The target is a MerR family transcriptional regulator from Pseudomonadota, possibly a single domain of it.

Target sequence: MPRYTLDQLESLTGLPRRTLRYYMQIGLVDRPIGETRAAYYTDRHLEQFLRVRRLSEEGVSLERIRNLMAGGDSPVPLAPARPGAVRVLSHVHVAPGLELQVDPEQARLSPAQLRHFVQEVINLLEKNLEHH

Starting nanobody, numbered sequentially along the chain rather than by an antibody scheme: QVQLVESGGGLVQAGGSLRLSCAASESFRNILAFGWFRQAPGPEREFVATINLERNTTYYRNSVKGRFTISRDNAKNTVYLQMNNMKPEDTAVYYCAAVGLDYSVGGLYYLYWGQGTQVTVSS

The two are predicted to dock like this:
Amino acid sequence: MPRYTLDQLESLTGLPRRTLRYYMQIGLVDRPIGETRAAYYTDRHLEQFLRVRRLSEEGVSLERIRNLMAGGDSPVPLAPARPGAVRVLSHVHVAPGLELQVDPEQARLSPAQLRHFVQEVINLLEKNLEHH
Amino acid sequence: QVQLVESGGGLVQAGGSLRLSCAASESFRNILAFGWFRQAPGPEREFVATINLERNTTYYRNSVKGRFTISRDNAKNTVYLQMNNMKPEDTAVYYCAAVGLDYSVGGLYYLYWGQGTQVTVSS
Repeated sequence: MPRYTLDQLESLTGLPRRTLRYYMQIGLVDRPIGETRAAYYTDRHLEQFLRVRRLSEEGVSLERIRNLMAGGDSPVPLAPARPGAVRVLSHVHVAPGLELQVDPEQARLSPAQLRHFVQEVINLLEKNLEHH
Repeated sequence: QVQLVESGGGLVQAGGSLRLSCAASESFRNILAFGWFRQAPGPEREFVATINLERNTTYYRNSVKGRFTISRDNAKNTVYLQMNNMKPEDTAVYYCAAVGLDYSVGGLYYLYWGQGTQVTVSS
């Protein structure tokens, strides 16, 4: 199991060092193991940072992210279908004011199929905007 | 399922060069970063190099800086590690790692590892 430094986590997650520290300070991600100069991070820390990053990208509020990260040992996002359930969805930008919301797990589209579909939607939109 | 496939390992004399490749399967999209790690006999897999694809930045272990170069083929889900002026202490199993969205399991960020490729530097 590798031991990570904060700089290595910054590179792997794409999150700025300030953001990594903020997430630990507010309890979304565990603090490092060990004392200051001997402090290190594990795959668990990396997974937590990546999970927080994804939820934030999908527009989940900070309060909801905190509840999800505090709620259990499971690394897997929730299955759909109950009141109060949380889903992680992709938002595909089509045009100003127009987005497609895709559940990648349930859609079962290959990336190529999704790209093709999105392009066809963009093409239809462009054809329909001639006099607006 | 996502797979990372390393290639290019082998035997090289001290001072020599070797180039490792790691190809990610096409279901693995929006790759944030690739990394190379290595494990000699001992308890831990150690960091060698990373490339972050969003920021176009690289980061190296101090002992390999100036000798190793991580790079990516923009047309492929492939990362390379060019290893020059190799030393016996570079002997290890080298592992590719990658972080990205895996659409086969719900479009979440995952860290994946390759199977490893042996690199041996003889004196």

All structures and binding effects described here are predicted by computer, and none is measured in a laboratory.

## Design 1: R29D+L32E

This binder, carrying R29D+L32E in CDR1, is predicted to bind far more weakly than the starting nanobody, which remains the current lead. Position 29 makes no lasting contact with either side chain. Leu32 packs against the target's Arg53, whereas Glu32 forms a salt bridge with it and rests on Thr13.

Meanwhile, the binder's Glu54 loses its own salt bridge to Arg53, and its Tyr109 stops packing on the target's Glu57. The glutamates may be competing for the same arginine, although R29D could share the blame. A new salt bridge need not be a net gain.

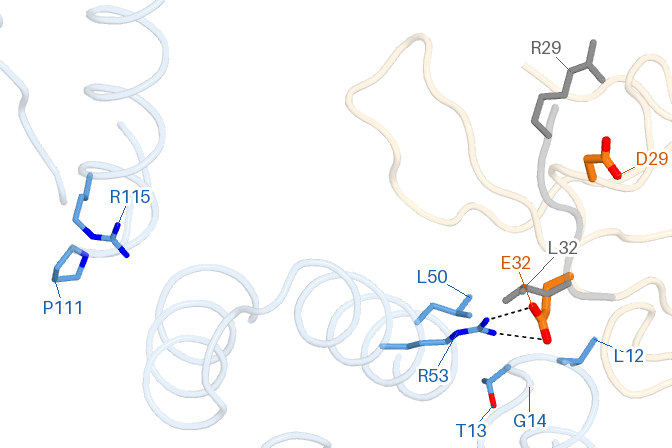
R29D+L32E near the target's Thr13 and Arg53, with old side chains in gray, new ones in orange and target residues in blue. Each close-up shows one of several predicted models, with close polar atoms joined by dashes; a bond that most other predictions lack is treated as absent in the text.

## Design 2: L101W+L108I

As a result of L101W+L108I in CDR3, predicted affinity falls sharply. Trp101 packs on the target's Arg54 as Leu101 did, but Ile108 gives up the light touch that Leu108 had on that arginine. The binder also shifts, and its Tyr109 loses contact with the target's Arg53. Either the bulky indole or the branching of isoleucine near the backbone could be disturbing the loop.

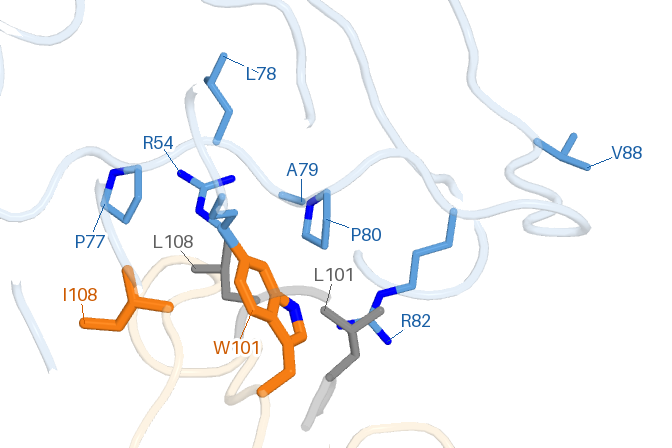
L101W+L108I with the target's Arg54, Leu78, Ala79 and Pro80.

## Design 3: Y103W+Y109M

For Y103W+Y109M, the comparison with the current lead comes out far worse in predicted binding. No reliable bound arrangement emerges, so we can reason only from the old contacts. The binder's Tyr103 has no stable partner, while Tyr109 lies against the target's Leu50, Arg53, Arg54 and Glu57 and hydrogen-bonds to Glu57. Methionine has neither the flat ring nor the hydroxyl, making Y109M the likelier cause, though the swaps are not tested apart.

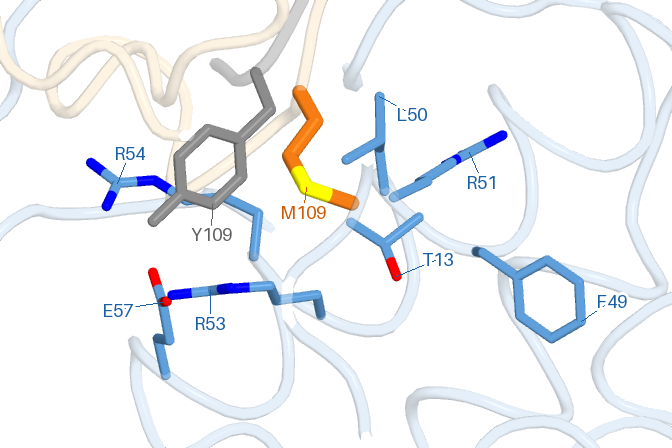
Y109M laid onto the earlier design's pose, among the target's Leu50, Arg53, Arg54 and Glu57.

## Design 4: A33S+V105R

It seems that the A33S+V105R variant binds more strongly than the current lead in the prediction, and both swaps are carried forward. Ser33 keeps alanine's packing on the target's Leu12 and adds a hydrogen bond to that residue's backbone. The binder settles into a different position, in which its Val99 no longer packs on Leu12.

Position 105 stays out of steady contact before and after. The new hydrogen bond is thus the more visible explanation, since serine adds a polar group with little extra bulk, but Arg105 may contribute indirectly.

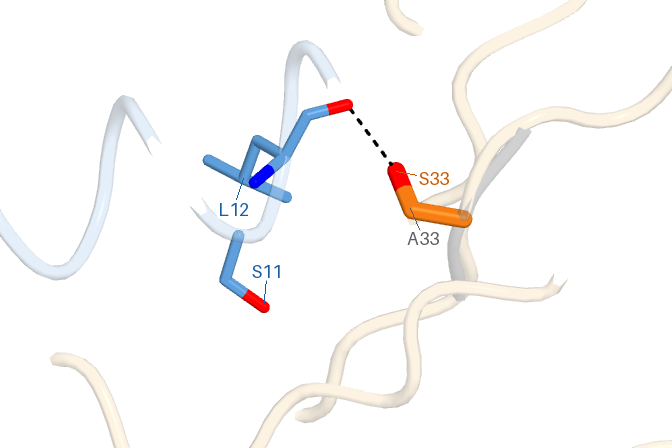
A33S beside the target's Ser11 and Leu12, with the old binder laid onto the new pose.

## Design 5: R55K

It would seem that R55K, in CDR2, leaves predicted affinity about where it was, and the swap is not kept. In the current lead, Arg55 only grazes the target's Glu10, Gly14 and Pro16. Lys55 packs on Gly14 and hydrogen-bonds to its backbone. That bond may be worth little because it replaces bonds to water and restrains a flexible side chain.

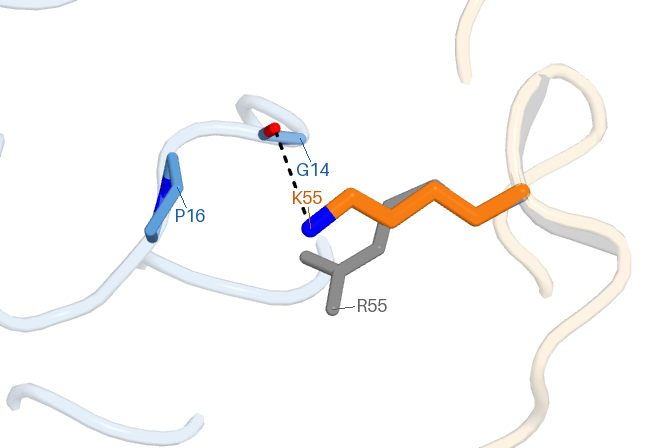
R55K near the target's Gly14 and Pro16, with the old binder laid onto the new pose.

## Design 6: R55K+L108M

With R55K+L108M, the binder is predicted to outperform the current lead and takes its place. Lys55 makes the same contacts with the target's Gly14 as before. Leu108, which in the outgoing lead packs on the target's Arg54, becomes a methionine that reaches Arg51 as well.

Because R55K alone changes little, the gain points to L108M, at least alongside Lys55. Methionine is long, flexible and unbranched, which plausibly lets it lie along the hydrocarbon stems of the arginines.

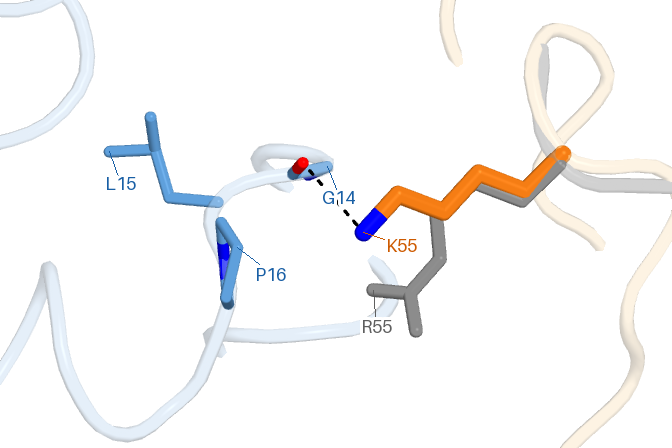
R55K near the target's Gly14, Leu15 and Pro16, with the old binder laid onto the new pose.

## Design 7: L111G

As a result of L111G, computed affinity drops steeply. The binder's Leu111 packs against the target's Leu46. Glycine has no side chain to offer, so that contact disappears and the binder shifts. This single swap shows that Leu111 matters in the model, probably by burying a hydrophobic surface and perhaps also by steadying the base of CDR3.

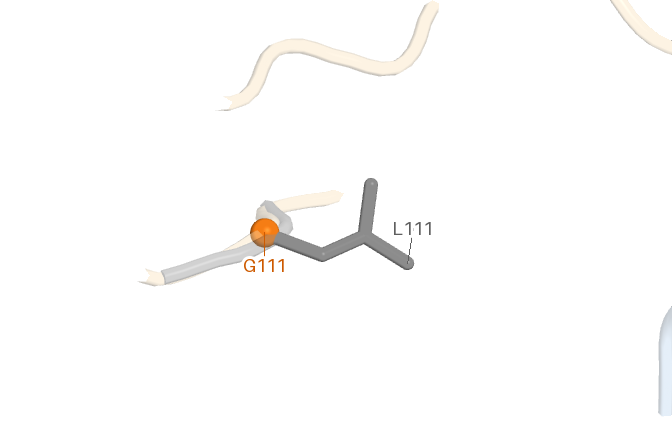
L111G with the old binder laid onto the new pose and no target residue close enough to be drawn.

## Design 8: K55S+Y109E

Set against the current lead, K55S+Y109E is far worse in modelled binding. The short Ser55 loses lysine's contacts with the target's Gly14. Glu109 still touches the target's Leu50 and gains a salt bridge to Arg53, but gives up tyrosine's packing on Arg54 and Glu57 and its hydrogen bond to Glu57.

It also brings a negative charge near Glu57. Together with design 3, this suggests that the site wants tyrosine's broad ring and hydroxyl, although both designs include a second swap.

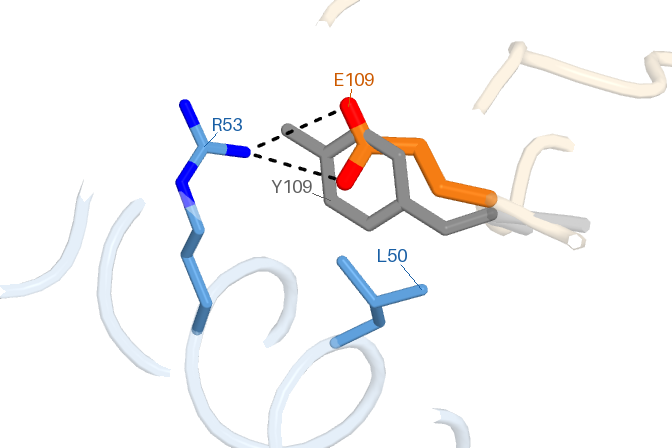
Y109E beside the target's Leu50 and Arg53, with the old binder laid onto the new pose.

## Design 9: L32W+S33P

It seems that the L32W+S33P variant binds much less strongly than the current lead, and the prediction finds no dependable placement for it. In the lead, Leu32 fits against the target's Thr13 and Arg53, and Ser33 hydrogen-bonds to the backbone of Leu12. Tryptophan may be too large for its site, while proline removes the hydroxyl and constrains CDR1. Either could spoil the fit.

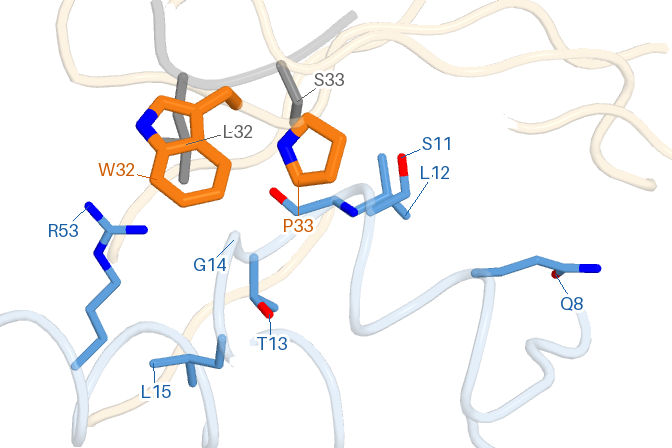
L32W+S33P laid onto the earlier design's pose, near the target's Leu12, Thr13 and Arg53.

## Design 10: L32I+G106Q

It would seem that L32I+G106Q leaves expected affinity essentially unchanged, so the current lead stays. Ile32 packs on the target's Thr13 and Arg53 just as leucine does, suggesting that a hydrophobic side chain of this size is enough. Gly106 only brushes the target's Ala79, and Gln106 finds no steady partner. The binder's Lys55 also lets go of the target's Gly14, another sign that this contact counts for little.

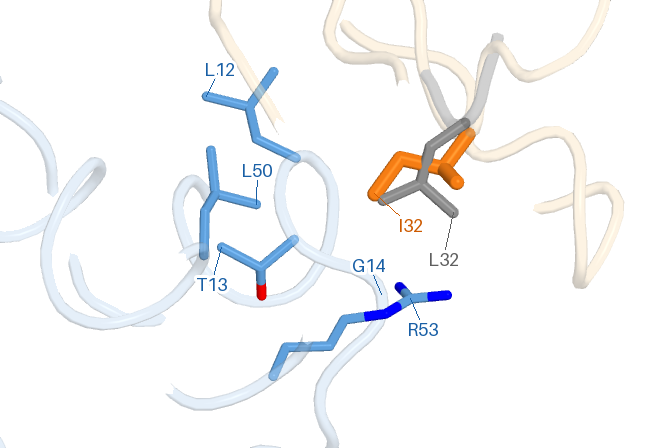
L32I near the target's Thr13, Leu50 and Arg53.

## Design 11: S33R+E54D

Carrying S33R+E54D, the binder is predicted to underperform the current lead by a wide margin, with no trustworthy bound structure. Arginine probably cannot fit where little Ser33 meets the target's Leu12. Asp54 keeps the charge of Glu54 but is one carbon shorter, which may strain the salt bridge to the target's Arg53. We cannot tell which swap costs more.

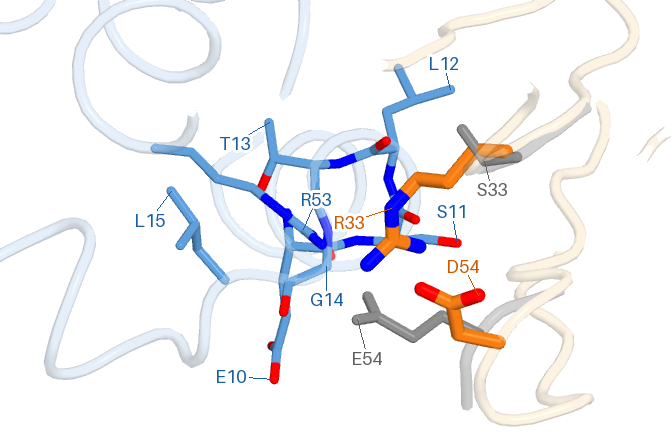
S33R+E54D laid onto the earlier design's pose, near the target's Leu12, Thr13 and Arg53.

## Design 12: T50D+G106R

As a result of T50D+G106R, predicted affinity decreases. Like Thr50, Asp50 hydrogen-bonds to the target's Ser11 and packs on Leu12, and it adds packing on Ser11. Arg106 trades glycine's faint contact with the target's Ala79 for an equally faint one with Arg108.

These contacts do not explain the loss. Possible costs are the partial burial of aspartate's charge beside a leucine and repulsion between the arginines.

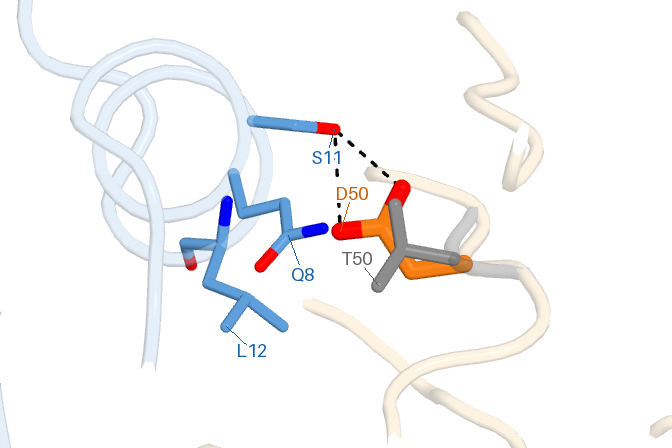
T50D near the target's Gln8, Ser11 and Leu12, with the old binder laid onto the new pose.

## Design 13: G100A

For G100A, the computed comparison with the current lead comes out better, and this design becomes the new lead. Neither residue makes steady contact with the target, so the contacts offer no explanation. Alanine allows fewer backbone conformations than glycine and may help hold CDR3 in its binding shape.

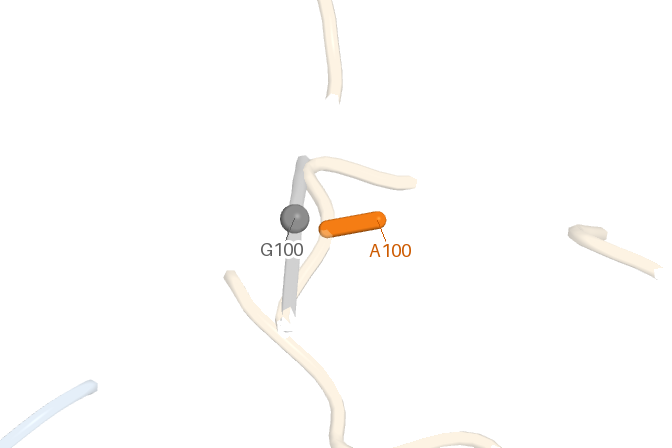
G100A with the old binder laid onto the new pose and no target residue near enough to be drawn.

## Design 14: S27T

It seems that the S27T variant binds about as strongly as the current lead in the model, and the swap is not adopted. Neither serine nor threonine at this CDR1 position engages the target steadily, so the extra methyl group apparently has nothing to gain or disturb.

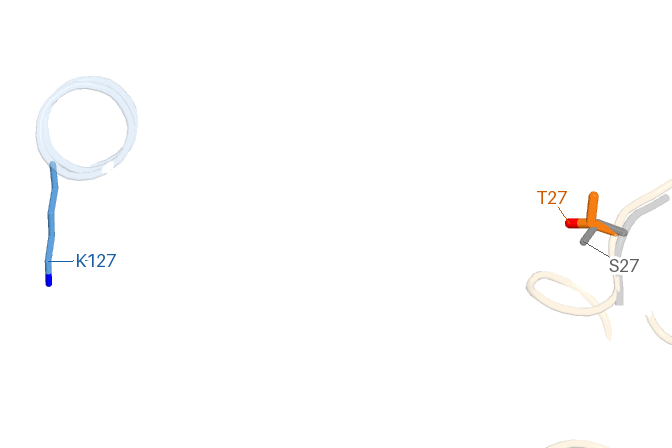
S27T with the target's Lys127.

## Design 15: Y103F

It would seem that Y103F leaves predicted affinity much the same, so Tyr103 stays. Both rings only skim the target's Arg54. Unlike the hydroxyl of the binder's Tyr109, the one removed here forms no hydrogen bond with the target, which may be why it is dispensable.

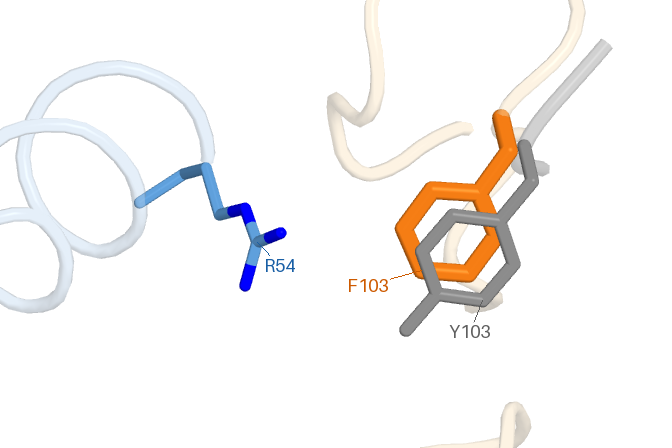
Y103F near the target's Arg54, with the old binder laid onto the new pose.

## The overall best design

Design 13 is the best overall, combining A33S+R55K+G100A+V105R+L108M. It is predicted to bind far better than the starting nanobody, and its interface is modelled with confidence.

Final sequence: QVQLVESGGGLVQAGGSLRLSCAASESFRNILSFGWFRQAPGPEREFVATINLEKNTTYYRNSVKGRFTISRDNAKNTVYLQMNNMKPEDTAVYYCAAVALDYSRGGMYYLYWGQGTQVTVSS

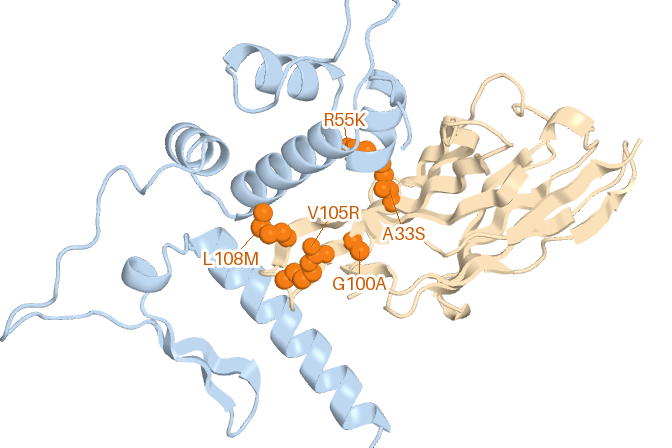
The final complex, with the target in pale blue, the binder in pale orange and side chains that differ from the start as orange spheres.

## What this target wants

The predictions favor a CDR3 that packs along the target's helix from Leu46 to Glu57. The binder's Tyr109 supplies a broad ring and a hydrogen bond to Glu57, while Leu111 covers Leu46. A flexible methionine at 108 reaches the target's Arg51, Arg54 and, in the final model, Leu55. The binder's Val99 rests on Leu50, Leu101 packs on Arg54, and the Gly107 backbone hydrogen-bonds to Arg54. Alanine is preferred to glycine at 100, despite making no steady contact.

Around the target's Ser11 to Thr13, the predictions favor modest side chains: leucine or isoleucine at binder position 32, serine at 33 and threonine at 50, with Glu54 reaching across to the target's Arg53. Other contacts go untested: the binder's Phe37, Glu44 and Trp113 meet the target's Pro2 to Tyr4, Phe47 and Tyr59 meet Gln8, and Asn52 bonds to the Ser11 backbone. Conservative swaps at binder positions 27, 55 and 103 make little predicted difference.

The clearest thing to avoid is stripping the side chain from Leu111. Paired swaps also argue, less directly, against replacing Tyr109, putting bulky residues at 32, 33 or 101, placing proline at 33, and trading a well-fitted neutral residue at 32, 50 or 109 for an acidic one, even when a new salt bridge forms.